The target is a TetR-family transcriptional regulator from Campylobacterota, and the sequence shown may be one domain of it. Its site is mostly helical, with hydrophobic side chains flanked by charged ones.

Target sequence: MDKEKVSTKQRILESALKLFSTKGYKATTMRDIAAEVGVRQGAIYNHFKSKETILESLIADLTDSALVHLFDKDLDPKKGKQLLAKIATTFKLISFDPRNEALFRLMMQELFRNEKVRELYHEHFYQQNVKRLSTYLFQMMQEELIRSSDPLLLANEFFAPLFFYQMQVVLLKLDGKSTSAAVTMFEKHVDLFWDSVKLSNHTPTLF

Starting minibinder, 70 residues: MSLKELLEEAKNDKSLPEMVEALMSAVRSYESMAEEAAEEGSDEAEDLLEDAKEIIKEWKPIIEKRLEEL

Modelled complex:
Amino acid sequence: MDKEKVSTKQRILESALKLFSTKGYKATTMRDIAAEVGVRQGAIYNHFKSKETILESLIADLTDSALVHLFDKDLDPKKGKQLLAKIATTFKLISFDPRNEALFRLMMQELFRNEKVRELYHEHFYQQNVKRLSTYLFQMMQEELIRSSDPLLLANEFFAPLFFYQMQVVLLKLDGKSTSAAVTMFEKHVDLFWDSVKLSNHTPTLF
Amino acid sequence: MSLKELLEEAKNDKSLPEMVEALMSAVRSYESMAEEAAEEGSDEAEDLLEDAKEIIKEWKPIIEKRLEEL
Repeated sequence: MDKEKVSTKQRILESALKLFSTKGYKATTMRDIAAEVGVRQGAIYNHFKSKETILESLIADLTDSALVHLFDKDLDPKKGKQLLAKIATTFKLISFDPRNEALFRLMMQELFRNEKVRELYHEHFYQQNVKRLSTYLFQMMQEELIRSSDPLLLANEFFAPLFFYQMQVVLLKLDGKSTSAAVTMFEKHVDLFWDSVKLSNHTPTLF
Repeated sequence: MSLKELLEEAKNDKSLPEMVEALMSAVRSYESMAEEAAEEGSDEAEDLLEDAKEIIKEWKPIIEKRLEEL
């Protein structure tokens, strides 16, 4: 008895991701996907109207499903640097998952020619996470753990390098090169960011 | 199964070894932060070691699932 059942819809998505990743999105046809799944082309259309809706569903797996766990945990802003380390570590591990890497690469390849992919990137992948973090940073300012400033700006300053390192990891993997240096940059970024914003107490010399 | 054993089992895929290595690096980072906290007399060291255990508990099964899909 097979205890792991994969729906036809999910098999279509996985076959499409494989083909988009190897053959390219533009060159892949609905017929190619049907052949890879092992169904008639009409069965694909029962689940997806077009190749574009398949692409959108795949990218949404990255932006709305895989990354939702970044902030699902009961994060405590009073933990300060520890909270930021958890976020960066979670982002790193999502980025190194081969399926999420393939989805990220597909998103990057298509974002310059596809308005819906740009929307998923800007609104769902980047801006939602920046907005969520800005709420925690504001709370850290209220707790006097970090200097008061623009919490949305600081959230961008925290996330932007992580997205850059994700791109570097993808590029290194494509060329078969070591990712070891990039792997350490996620944690080093947390250290540098925290040191730049944390409140330092100086005991004034009085008396 | 240890993360080192998982790395060995993952070697037939071009990307899975790097995911295991990233997890191992993250665990080492939390352990390093815990060592620094303990040297400073901070009670945060135990929380940081528990964080290391939690990320293994969360991410190791995900890697194992990816390995089964090979």

The binder initially lays helices 2 and 3 against target T89, L93, I94 and F96, with salt bridges to surrounding target residues such as K79, K86 and D97. All structures and binding effects here are computed, not measured. Each round mutates the reference, the best design so far.

## Round 1

What do the binder mutations M19W, A26K and D47L do together?

Prediction: The effect is strongly negative, and the start remains the reference. Binder M19 rests on target F96 and D97, A26 grazes target T89, K92 and E187, and D47 pairs with target K79. Leucine cannot keep that salt bridge, and the larger residues may crowd the interface, but the variant has no reliable pose to confirm this.

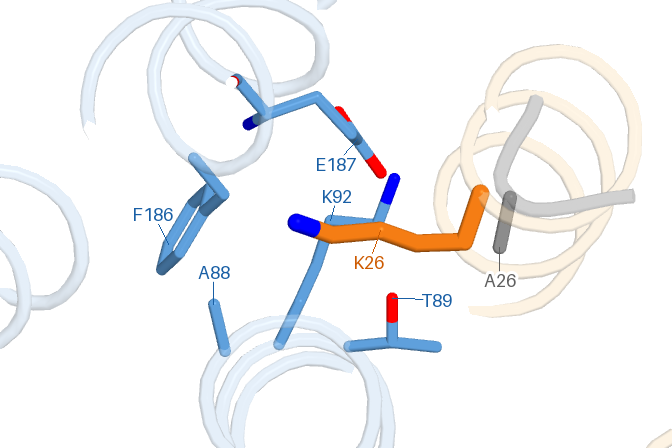
A26K overlaid on the earlier pose near target T89, K92 and E187, with the old side chain gray, the new one orange and target residues blue. These views use one predicted model apiece and draw its polar contacts as dashes; the text follows the consensus of the predictions, so the two can differ.

## Round 2

How does the binder fare with M19Y and S29N?

Prediction: It comes out far ahead and becomes the reference. Y19 keeps methionine's contacts with target F96 and D97, reaches P98 and hydrogen-bonds to D97. N29 only brushes target E187, against which serine was packed. Tyrosine's ring and hydroxyl plausibly suit this partly polar patch, though neither mutation is tested alone.

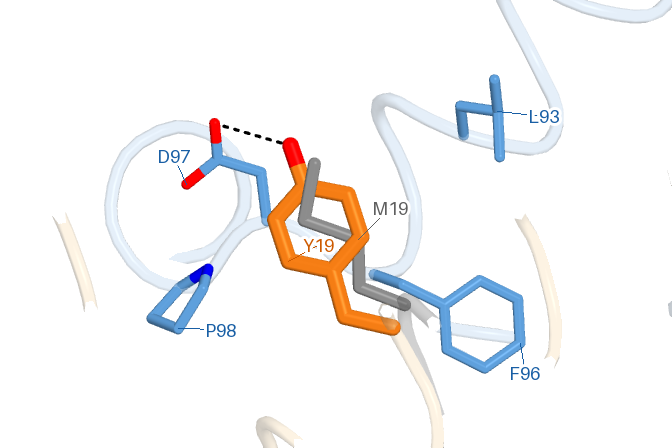
M19Y beside target L93, F96, D97 and P98.

## Round 3

What follows from D51R and K65D?

Prediction: The pair is predicted to destabilize the complex and is dropped. Binder D51 forms a salt bridge with target K86 and a hydrogen bond to Q82. Arginine keeps the hydrogen bond but brings positive charge near target K79 and K86. Repulsion is the likely explanation, since binder position 65 has no lasting contact in either form.

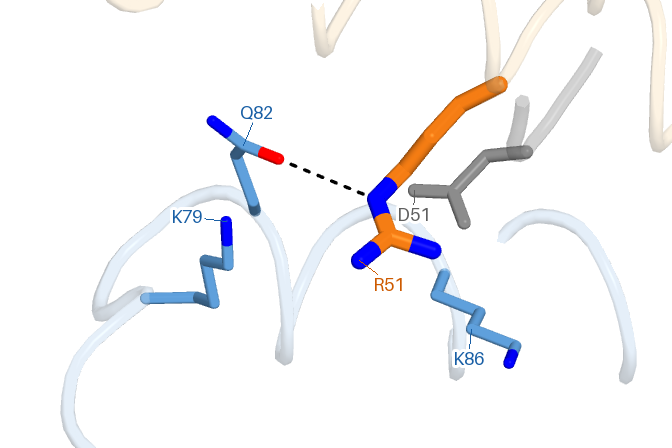
D51R among target K79, Q82 and K86.

## Round 4

Where do Y19H, A22F and R66K leave the design?

Prediction: It falls far behind, so the reference stands. Binder Y19 and A22 both lie against target F96, while R66 forms a salt bridge with target D97. All three mutations disturb one patch, and without a dependable model of the new complex their effects cannot be separated.

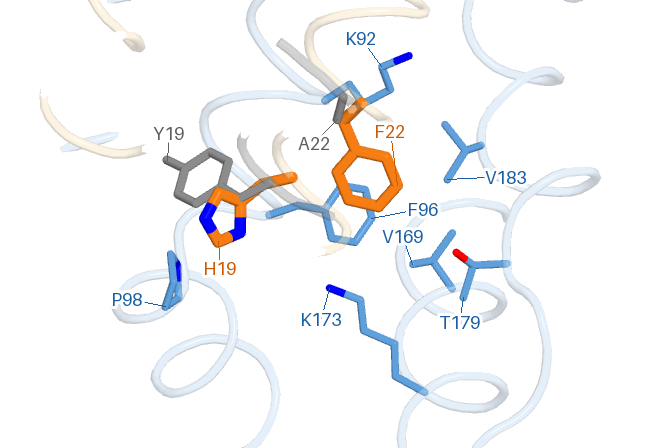
A22F and Y19H near target K92, F96, P98 and V183.

## Round 5

What is the effect of D43E, W59F and I62K?

Prediction: The effect is about neutral, and the reference is unchanged. F59 preserves tryptophan's packing on target T90, L93 and I94 and adds target A66, suggesting that a smaller ring suffices. Binder position 62 loses a faint contact with target D97, and position 43 stays out of contact.

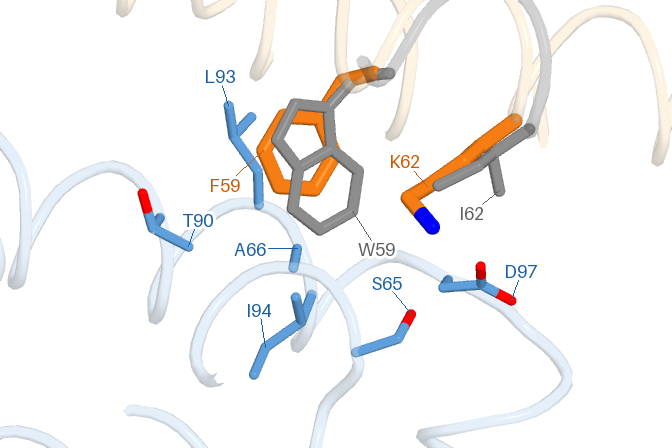
W59F and I62K with target A66, T90, L93, I94 and D97.

## Round 6

How does the complex respond to Y19K, E68V and E69M?

Prediction: The variant is much less likely to bind, by the model, and is set aside. No trustworthy pose emerges. Binder E68 and E69 have no stable target contacts, so suspicion falls on Y19K, which replaces the ring lying on target F96, D97 and P98 with a flexible, charged chain.

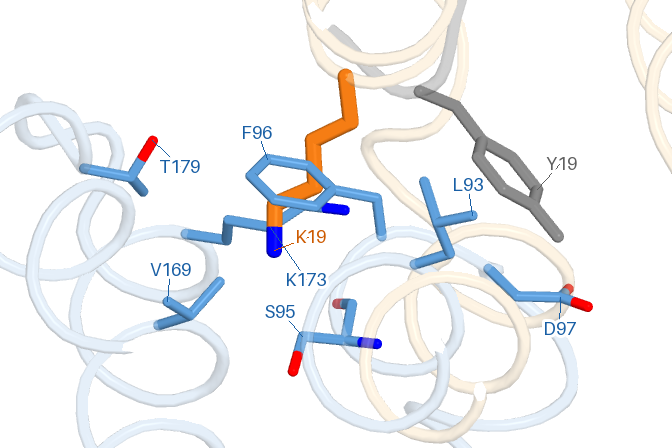
Y19K overlaid on the earlier pose near target L93, F96 and D97.

## Round 7

What happens with N12G, E18D, W59F and R66Y?

Prediction: The set is predicted to stabilize the complex, and all four mutations enter the reference. Binder Y66 trades arginine's salt bridge with target D97 for a hydrogen bond and packing, stays on target P98 and hydrogen-bonds to the backbone of R99. Binder D18 still meets target F96, F59 packs as in round 5, and G12 makes no contact. Binder E54 also pairs with target K86, but it does so in neutral round 5 too, leaving R66Y a plausible, unproven contributor.

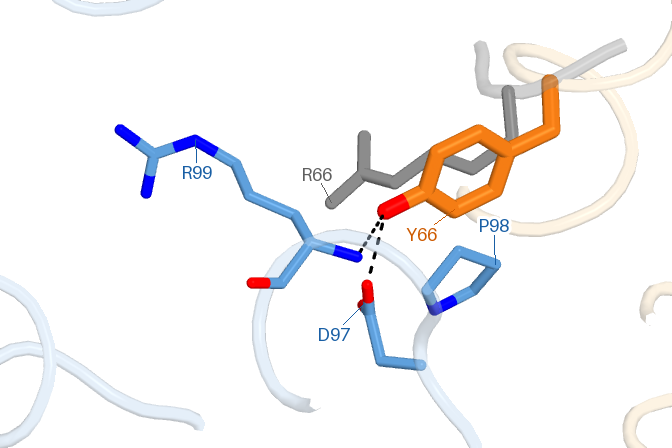
R66Y beside target D97, P98 and R99.

## Round 8

How do L16N, E54D, F59Y and K65M compare with the reference?

Prediction: They come out far behind and are discarded. The variant cannot be placed reliably. Binder L16 and K65 only skim the target, whereas E54 pairs with target K86 and F59 sits against target A66, T90, L93 and I94. The shorter aspartate may miss its partner, and tyrosine's hydroxyl may be costly to bury on this largely nonpolar surface.

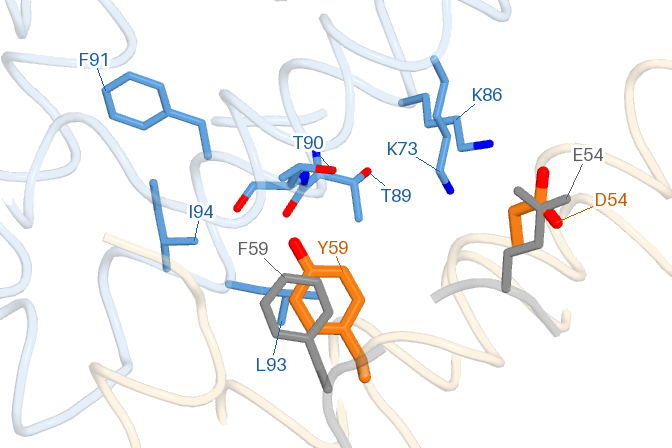
F59Y and E54D overlaid on the earlier pose near target K86, T90, L93 and I94.

## Round 9

What do D47S, K57A and I62K bring?

Prediction: The effect is positive, making this the new reference. By now binder D47 hardly reaches target K79 and Q82; S47 hydrogen-bonds to both, and its backbone also bonds to Q82. A small hydroxyl group may fit this polar edge better, although the mutation is not isolated. Binder A57 remains off the interface, and K62 lightly touches target A66 and D97.

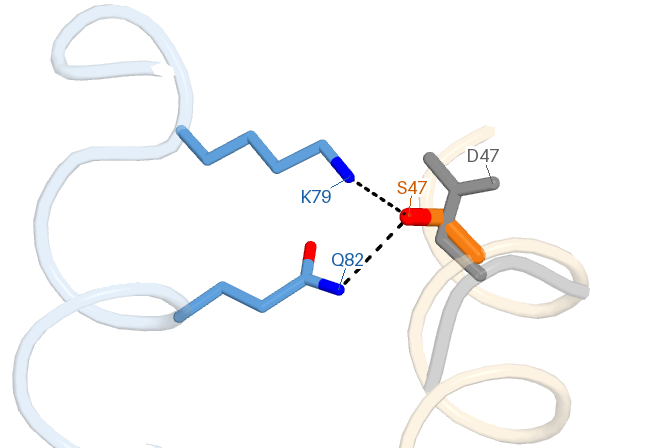
D47S with target K79 and Q82.

## Round 10

What comes of E39G, S42P and E58Y?

Prediction: The variant comes out about level, and the reference holds. Binder E58 grazes target A66, while Y58 packs against target A66 and H69. Meanwhile, binder A22 loses a backbone hydrogen bond to target K92, possibly offsetting the gain. Binder positions 39 and 42 have no persistent contacts before or after.

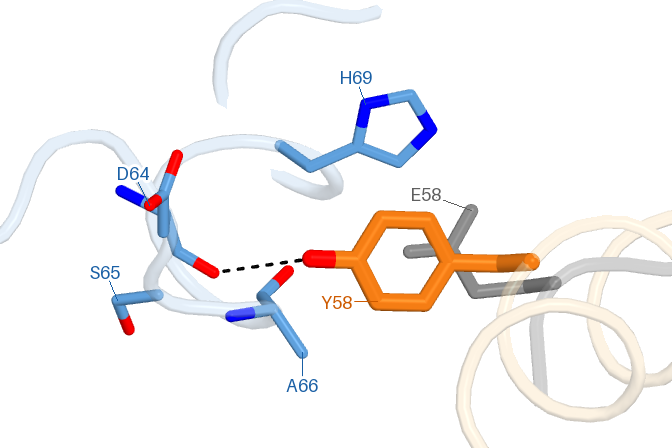
E58Y near target A66 and H69.

## Round 11

How do Y19M, S25W and A26L affect the complex?

Prediction: They are predicted to destabilize it greatly, and none is kept. The mutations remove the binder's ring from target F96, D97 and P98, remove the serine that hydrogen-bonds to target E187, and enlarge an alanine facing target T89, K92 and L93. There is no credible pose to inspect. The starting design does have a pose with M19, so crowding at binder positions 25 and 26 may contribute.

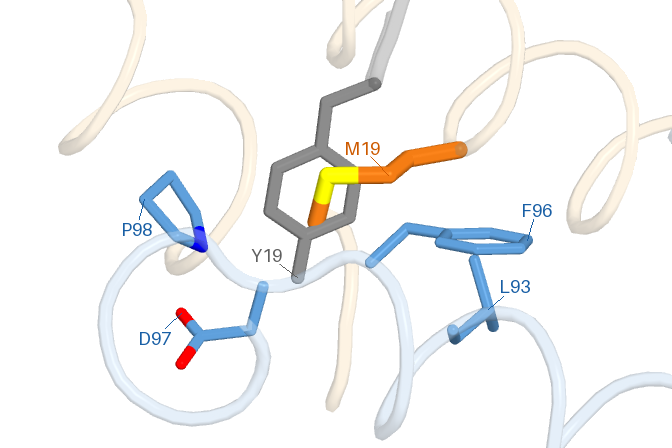
Y19M beside target L93, F96, D97 and P98.

## Round 12

What is the result of Y19F, N29D, E31K and F59W?

Prediction: The variant is less likely to bind, by the model, and the reference stays. F19 retains tyrosine's packing and adds target L93; the reference no longer shows Y19's hydrogen bond to target D97 anyway. Binder D29 puts negative charge beside target E187, W59 lacks phenylalanine's contact with target T90, and K31 is out of contact. Repulsion and poorer packing are both possible causes.

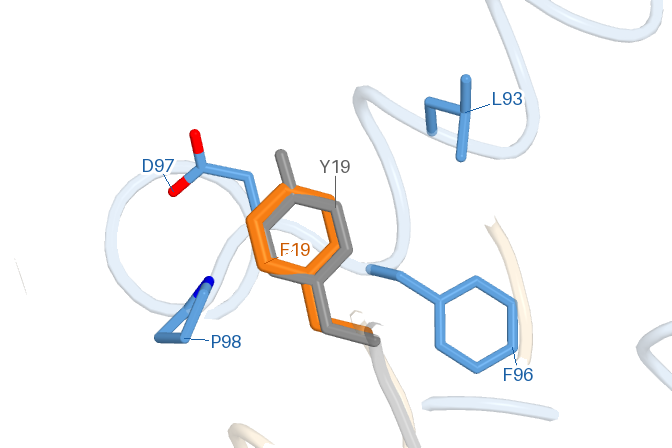
Y19F against target L93, F96, D97 and P98.

## Round 13

How does the design do with S15E, L16I and A22W?

Prediction: It comes out behind and is not adopted. W22 stays on target F96 and reaches S180 and V183, but loses alanine's backbone hydrogen bond to target K92. Binder E15 packs against target P98 more than serine does, yet nears the like-charged target E101, while I16 keeps leucine's contact with P98. The extra packing apparently fails to repay the lost bond or the repulsion.

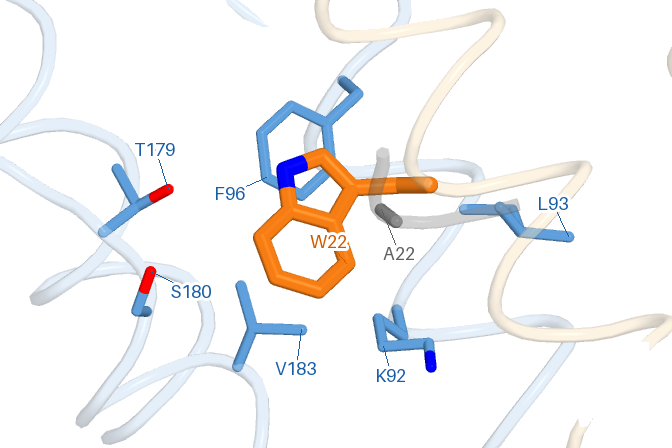
A22W among target K92, F96, S180 and V183.

## Round 14

What do D18V, A22I, N29M and F59H do?

Prediction: The effect is strongly negative, leaving the reference in place. Binder position 18 shifts from target F96 to K173, and position 29 from target E187 to A85 and T89. I22 gains packing but loses the backbone bond to target K92. The more polar H59 keeps target L93 while losing T90 and I94. Binder Y30 and S47 also lose hydrogen bonds, suggesting that the whole interface is unsettled.

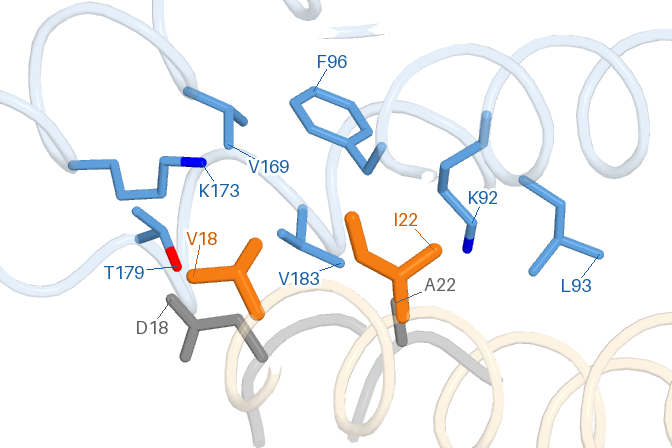
A22I and D18V near target K92, F96, K173 and V183.

## Round 15

What changes with A52M and E58Y?

Prediction: The variant is about as likely to bind as the reference, which is retained. Binder position 52 has no steady contact either way. As in round 10, Y58 packs against target A66 and H69 while binder A22 loses its bond to target K92, again suggesting an even trade.

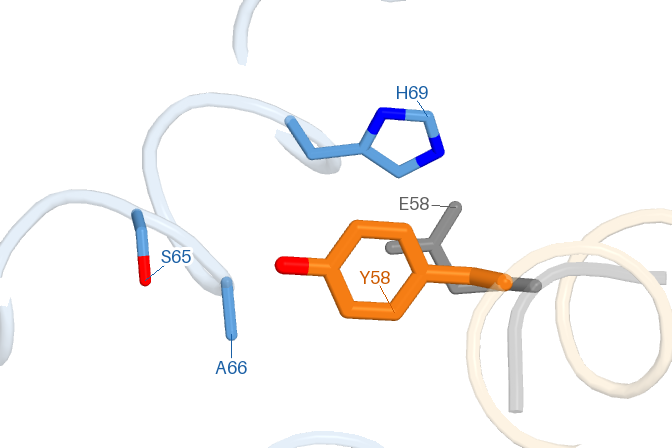
E58Y beside target S65, A66 and H69.

## The overall best design

The round 9 design comes out far ahead of the start in the prediction, with a confidently modelled interface. It carries N12G, E18D, M19Y, S29N, D47S, K57A, W59F, I62K and R66Y.

Final sequence: MSLKELLEEAKGDKSLPDYVEALMSAVRNYESMAEEAAEEGSDEAESLLEDAKEIIAEFKPKIEKYLEEL

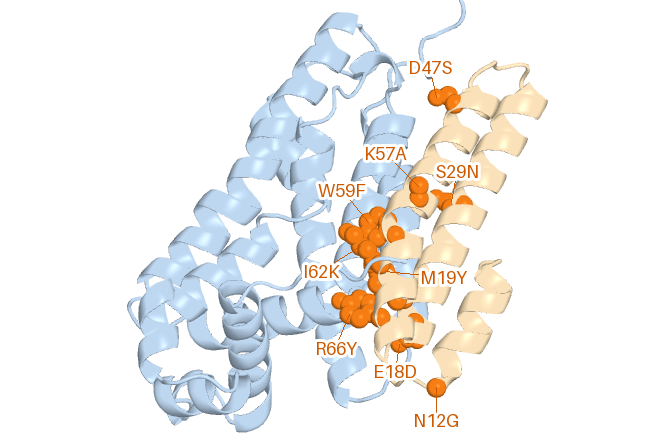
The final complex, with the target pale blue, the binder pale orange and side chains that differ from the start as orange spheres.

## What this target wants

The predictions favor tyrosines at binder positions 19 and 66, covering the target stretch from F96 to R99. They also favor a nonpolar center, with binder L23, I55 and F59 against target T89, T90, L93 and I94. Tryptophan is workable at binder position 59, whereas tyrosine and histidine there appear only in variants that fall far behind.

Around this center, the favored side chains are polar: binder S47 for target K79 and Q82, acidic D51 and E54 for target K86, and uncharged S25 and N29 for target E187. Binder positions 22 and 26 seem best kept small.

Because mutations come in groups, these preferences are inferences. The predictions argue against bulk at binder positions 22, 25 and 26, against replacing Y19, and against placing positive charge near target K79 and K86 or negative charge near target E101 and E187.